User: The target is a 2Fe-2S iron-sulfur cluster binding domain-containing protein from Treponema sp.: MKIQFTLNNKPCLIDSDPSEKLIDVLRRENLSSVKQGCMSTSCGSCYVLLDNKAVASCHIPVGITIGSEIITLEYFSKTDFYSDIMKGFEKAGVSMCGYCNAGKIFLAYEILNILNEPSRDKIKLIAARINDCCVEQNTFINGILYAYSIHFDKEKLRKNGH

The starting minibinder is: MTKEEKKEAIKQLGEKYKEKAEEIESEAKKSYLEILYEQMVRLAEALINNPEDRKELIEMSDSFDAEEAKQFLKELAEIL

Computed backbone of the complex, before any changes:
Amino acid sequence: MKIQFTLNNKPCLIDSDPSEKLIDVLRRENLSSVKQGCMSTSCGSCYVLLDNKAVASCHIPVGITIGSEIITLEYFSKTDFYSDIMKGFEKAGVSMCGYCNAGKIFLAYEILNILNEPSRDKIKLIAARINDCCVEQNTFINGILYAYSIHFDKEKLRKNGH
Amino acid sequence: MTKEEKKEAIKQLGEKYKEKAEEIESEAKKSYLEILYEQMVRLAEALINNPEDRKELIEMSDSFDAEEAKQFLKELAEIL
């Protein structure tokens, strides 16, 4: 089956079995940031953005990605969102072990991109998607709150004409 | 069914399954299913105009880890 999607802001067309898992396709495209960690969705190592939502690529059949936009860390690491998230994580002491980095980063992005004024309770619910992570959950939540403040303080200054 | 009737039936089925997902306690499973349901609705709407790919949609059902996703795909295929 021919499967078309946007990968890291470029058109991508592959010929694949639609039941093949997205992680395997992405790794064949040399996207090494997408890592297999656990056999479940809870460790975060295989996370990508699918239409601006954080997903575990190891549980997504590639056939359902037709017409979607997929972003991996190779592209996302060049964005202002990534810079602000990483600053927030550093301020909170969020550890980056190399395995669950994608999950933490993309969940933080989903929170910043979707939630207008995220509460600690809402962040906790979304952060619970990865509970086999190397970082303590309250530390992770604090990192997201710092990232939110950093990112949206910049936007406030722009909108107010400063 | 007309194309408009199929599109509306697909949308209503997607909303039904999203409501079922709200009852799921696991945030990871809930998020997974909500994303799958949204993507499967988009795929089914595209297949209204290209029914030759319907067989591959049905065969993809065995790749899902969750029975809810398998059942949703089967019901979508009945509309198409």

Where do they meet?

Expert: The binder's second and third helices and a loop cover target Pro18, Leu50, Val55, Pro61 and Ile64, near the charged Lys21, Asp51, Lys53 and Arg129. All structures and outcomes here are computed, not measured.

User: Taking this binder as the template, are phenylalanines in place of its Glu27 and Met60 likely to make it stickier?

Expert: No, likely less sticky. Position 27 trades target Leu125 for Ile126, while Phe60 keeps methionine's contacts. Binder Ser31 loses its hydrogen bond to target Arg129, which may contribute.

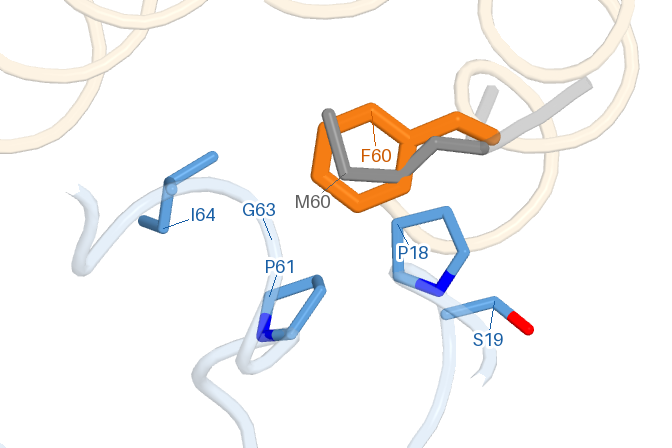
Phenylalanine in place of Met60 near target Pro18, Pro61 and Ile64, with the old side chain gray, the new orange and target residues blue. These views use one predicted model apiece and draw its polar contacts as dashes; only those that persist from model to model count as bonds in the text.

User: Would lysine in place of Arg42 and valine in place of Glu56 improve our hit?

Expert: No, a lateral change is predicted. Lysine preserves the salt bridge to target Asp51, and valine touches target Pro18 as well as Met1. Binder Tyr32, Leu36 and Ser63 lose some packing, perhaps offsetting that.

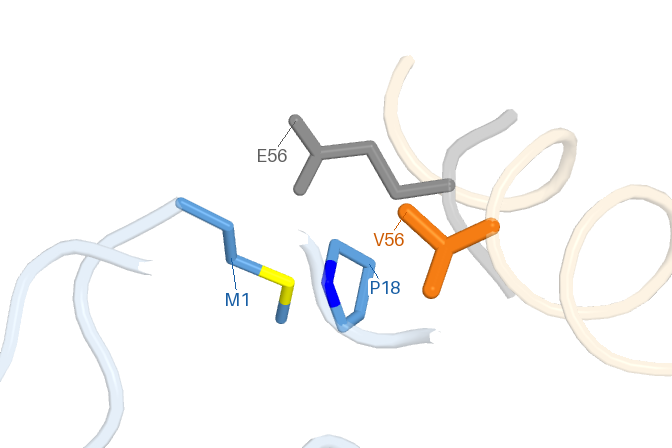
Valine in place of Glu56, with target Met1 and Pro18.

User: Is a mutant with leucine in place of Gln39 and tyrosine in place of Glu56 worth pursuing?

Expert: Yes, it is predicted to bind better and becomes the template. Leucine gives up a hydrogen bond to target Asp51 but plausibly suits the greasy Leu50 and Ile64 that glutamine also touched. Tyrosine covers target Met1 and Pro18, and binder Arg42 gains contacts with target Gly67 and Ser68. Neither mutation can be credited alone.

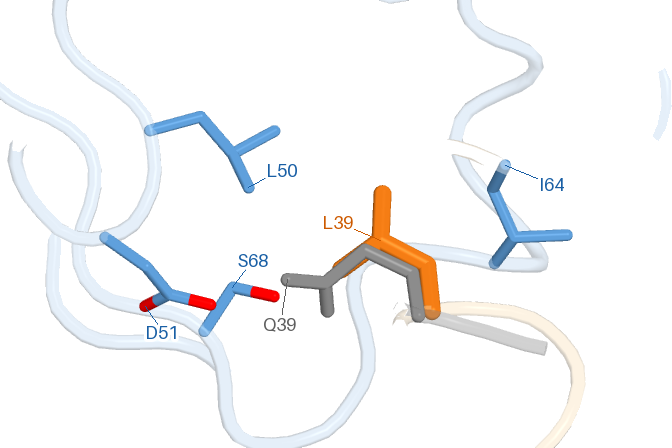
Leucine in place of Gln39, with target Leu50, Asp51, Ile64 and Ser68.

User: Does binding improve with serine in place of Asp53 and glycine in place of Phe64?

Expert: No, modelled binding declines. Binder position 53 has no steady contact either way. Glycine removes the ring that lay against target Pro61 and Ile64, the likelier cause, and binder Arg42 loses hold of target Gly67.

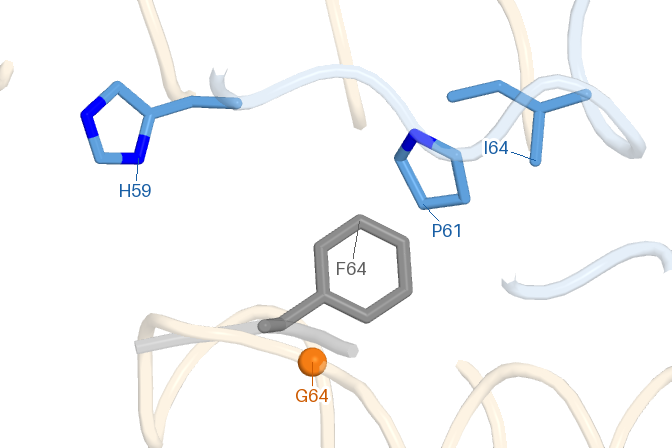
Glycine in place of Phe64, with target His59, Pro61 and Ile64.

User: Do lysine in place of Ala28 and isoleucine in place of Met60 weaken or strengthen the grip?

Expert: They strengthen it in the prediction, and both carry forward. Alanine only grazed target Arg129, whereas lysine hydrogen-bonds to target Thr41. Isoleucine adds target Pro61 to methionine's contacts in the template, Pro18, Gly63 and Ile64, so its branched shape may fit this nonpolar patch better.

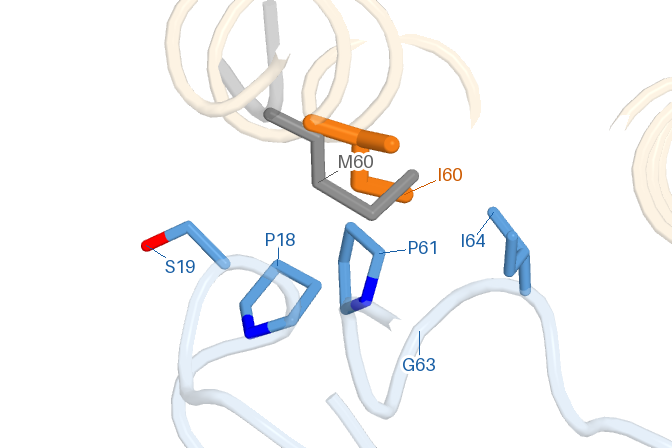
Isoleucine in place of Met60, with target Pro18, Pro61, Gly63 and Ile64.

User: Are leucine in place of Glu59 and isoleucine in place of Phe64 likely to make it stickier?

Expert: Yes, likely stickier, making this the template. Leucine keeps the contact with target Pro18 while removing a negative charge beside target Asp17, probably easing repulsion. The new isoleucine still rests on target Pro61, though it misses target Ile64.

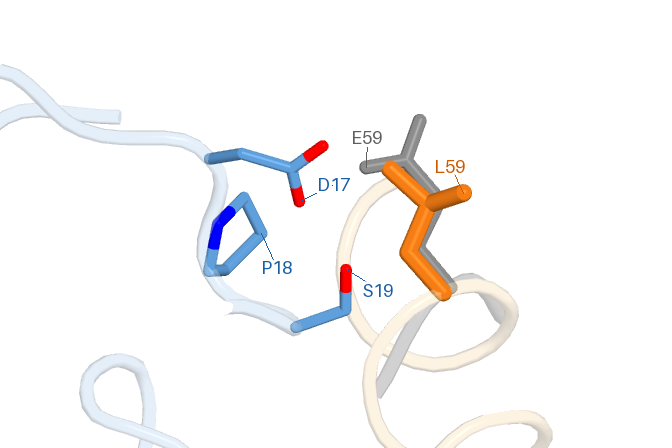
Leucine in place of Glu59, with target Asp17, Pro18 and Ser19.

User: Would phenylalanine in place of Ser31 and histidine in place of Leu36 be an improvement?

Expert: No, the computed change is lateral. Phenylalanine swaps serine's hydrogen bond to target Arg129 for packing across Lys53, Val55 and Arg129. Where leucine made little contact, histidine touches target Ile64 and bonds to the His59 backbone. Binder Tyr32 loses its own bond there and Glu27 its salt bridge to target Arg129, so gains and losses may cancel.

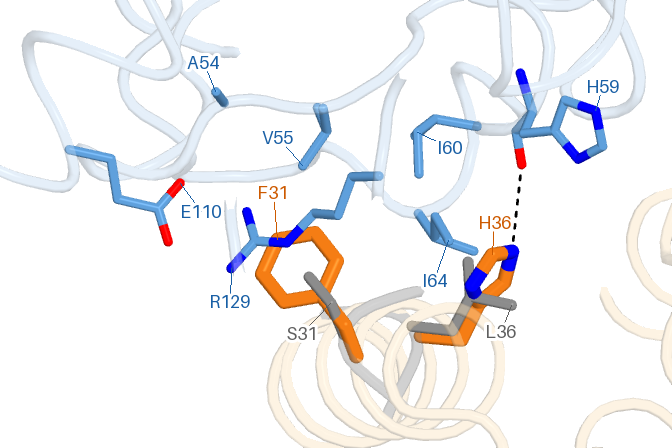
Phenylalanine in place of Ser31 and histidine in place of Leu36, near target Val55, His59, Ile64 and Arg129.

User: Is phenylalanine in place of Ser31 worth pursuing with lysine in place of Leu59?

Expert: Not for binding, which is predicted to stay level. The ring packs as before, and lysine adds a salt bridge to target Asp17 while still touching Pro18. Binder Glu27, however, lets go of target Leu125 and Arg129.

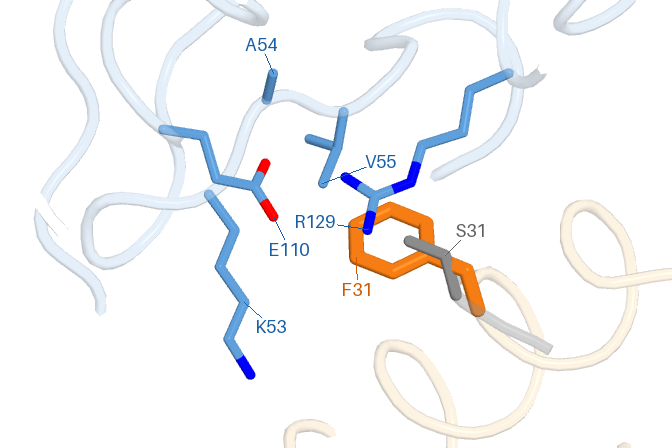
Phenylalanine in place of Ser31, with target Lys53, Val55 and Arg129.

User: Does binding improve with tryptophan in place of Tyr32 and tyrosine in place of Arg42?

Expert: No, predicted binding falls steeply, and the mutant cannot be placed reliably on the target. In the template, Tyr32 bonds to the target's His59 backbone, and Arg42 engages target Asp51, Gly67 and Ser68. Disturbing either could be responsible.

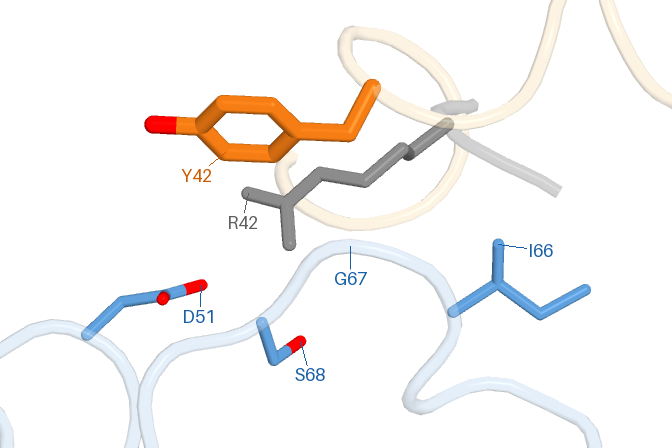
Tyrosine in place of Arg42, laid onto the template's pose, with target Asp51, Gly67 and Ser68.

User: What do phenylalanine in place of Leu59 and glutamate in place of the binder's Ile64 do to the grip?

Expert: They are expected to weaken it greatly. Phenylalanine keeps target Pro18 and adds Ser19, but glutamate abandons target Pro61, and binder Ser63 loses its backbone bond to target Lys21. Together with the glycine mutant, this suggests binder position 64 needs a hydrophobic side chain.

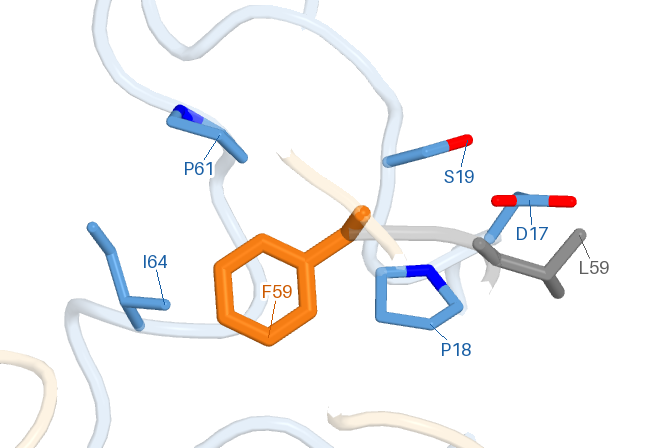
Phenylalanine in place of Leu59, with target Asp17, Pro18 and Ser19.

User: Are proline in place of Glu27 and lysine in place of Leu59 likely to make it stickier?

Expert: No, likely unchanged. Proline forfeits the salt bridge to target Arg129 and only brushes Leu125. Lysine again pairs with target Asp17, possibly compensating.

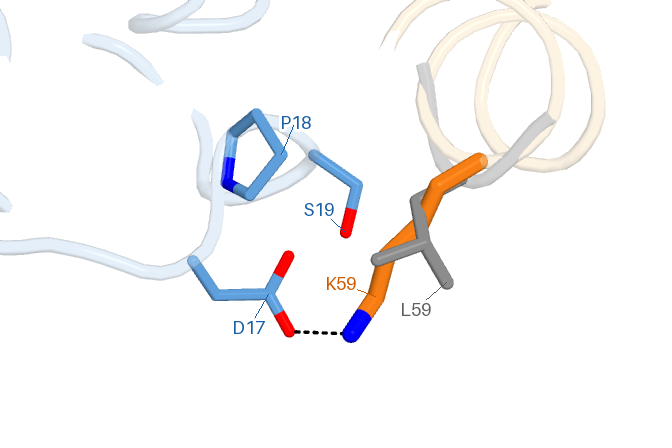
Lysine in place of Leu59, with target Asp17, Pro18 and Ser19.

User: Would tyrosine in place of Ser31 and proline in place of Leu36 improve our hit?

Expert: No, a large setback is predicted. The binder shifts, tyrosine finds no steady partner where serine held target Arg129, and binder Glu27 and Tyr32 lose their polar links. Proline touches target Val55 but may distort the middle of the second helix.

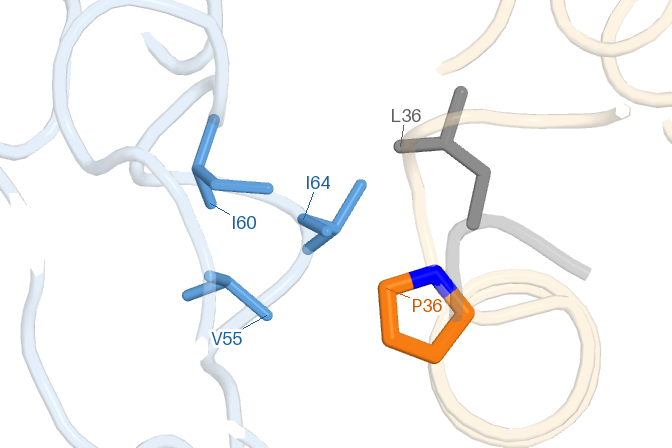
Proline in place of Leu36, with target Val55, Ile60 and Ile64.

User: Is lysine in place of Arg42 with alanine in place of the binder's Ile60 worth pursuing?

Expert: No, it is predicted to bind far worse. Lysine keeps its links to target Asp51 and Gly67 but loses Ser68. Alanine retains only target Pro18, giving up Pro61, Gly63 and Ile64. Since an earlier template tolerated Lys42, the lost packing seems the likelier cause.

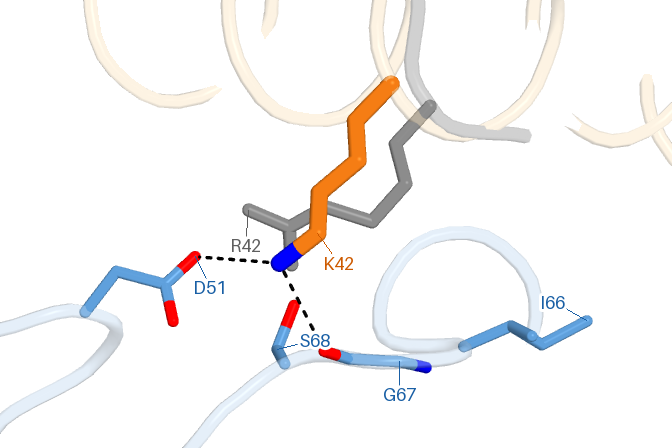
Lysine in place of Arg42, with target Asp51, Gly67 and Ser68.

User: Does binding improve with tyrosine in place of Lys28 and glycine in place of Ser31?

Expert: No, computed binding declines. Lysine only skims target Arg129 in the current template, while tyrosine lies against it and bonds to Thr41. Glycine, though, drops serine's hold on Arg129 and may loosen the helix, and binder Glu27 loses its contacts.

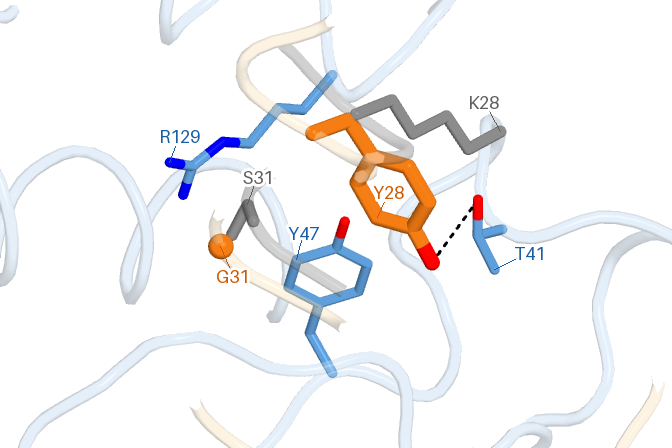
Tyrosine in place of Lys28 and glycine in place of Ser31, with target Thr41, Tyr47 and Arg129.

User: Do tryptophan in place of Tyr32 and serine in place of Arg42 weaken or strengthen the grip?

Expert: They weaken the predicted grip sharply, leaving no trustworthy binding arrangement. Tryptophan lacks tyrosine's hydroxyl for bonding to target His59, and serine cannot form a salt bridge with target Asp51. Both Trp32 mutants also remove Arg42, so the effects cannot be separated.

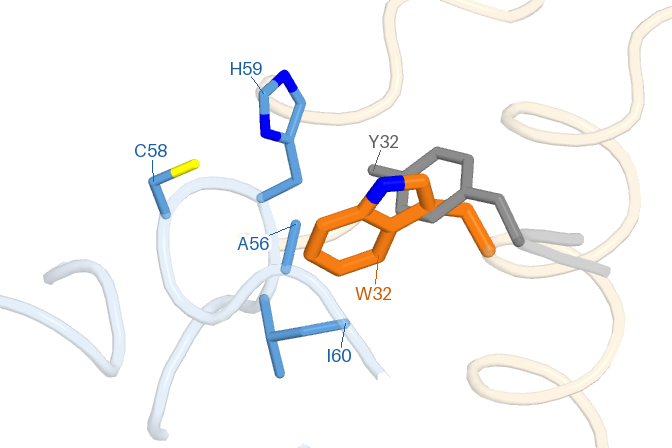
Tryptophan in place of Tyr32, laid onto the template's pose, with target Cys58, His59 and Ile60.

User: Which design comes out best?

Expert: The template carrying Lys28, Leu39, Tyr56, Leu59, Ile60 and Ile64: MTKEEKKEAIKQLGEKYKEKAEEIESEKKKSYLEILYELMVRLAEALINNPEDRKYLILISDSIDAEEAKQFLKELAEIL

It is predicted to bind far better than the start, with a confidently modelled interface.

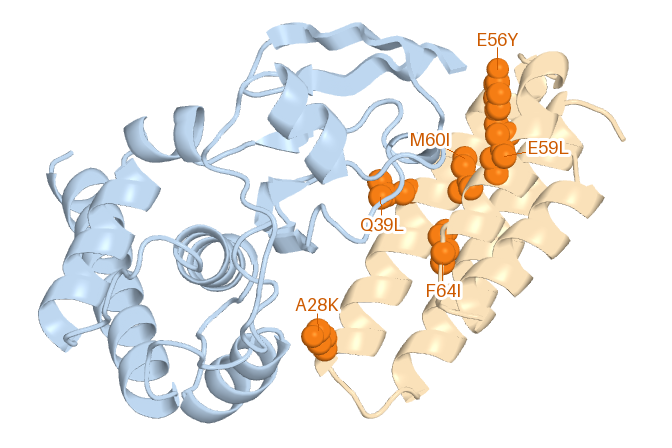
The final complex, target pale blue and binder pale orange, with side chains that differ from the start as orange spheres.

User: What does this target want from a binder?

Expert: The predictions favor hydrophobic packing: binder Leu39 on target Leu50 and Ile64, binder Tyr56 and Leu59 on target Pro18, and isoleucines at binder positions 60 and 64 on target Pro61. Lysine also appears acceptable at 59.

They also favor keeping the polar partners: binder Arg42 with target Asp51, Gly67 and Ser68, binder Tyr32 with the target's His59 backbone, and binder Glu27 and Ser31 with target Arg129, although that last pair seems more negotiable.

Because mutations come in pairs, individual effects are inferred. On that basis, avoid an acid at binder position 59, alanine at 60, glycine or glutamate at 64, proline at 36, and replacing Tyr32 and Arg42 together.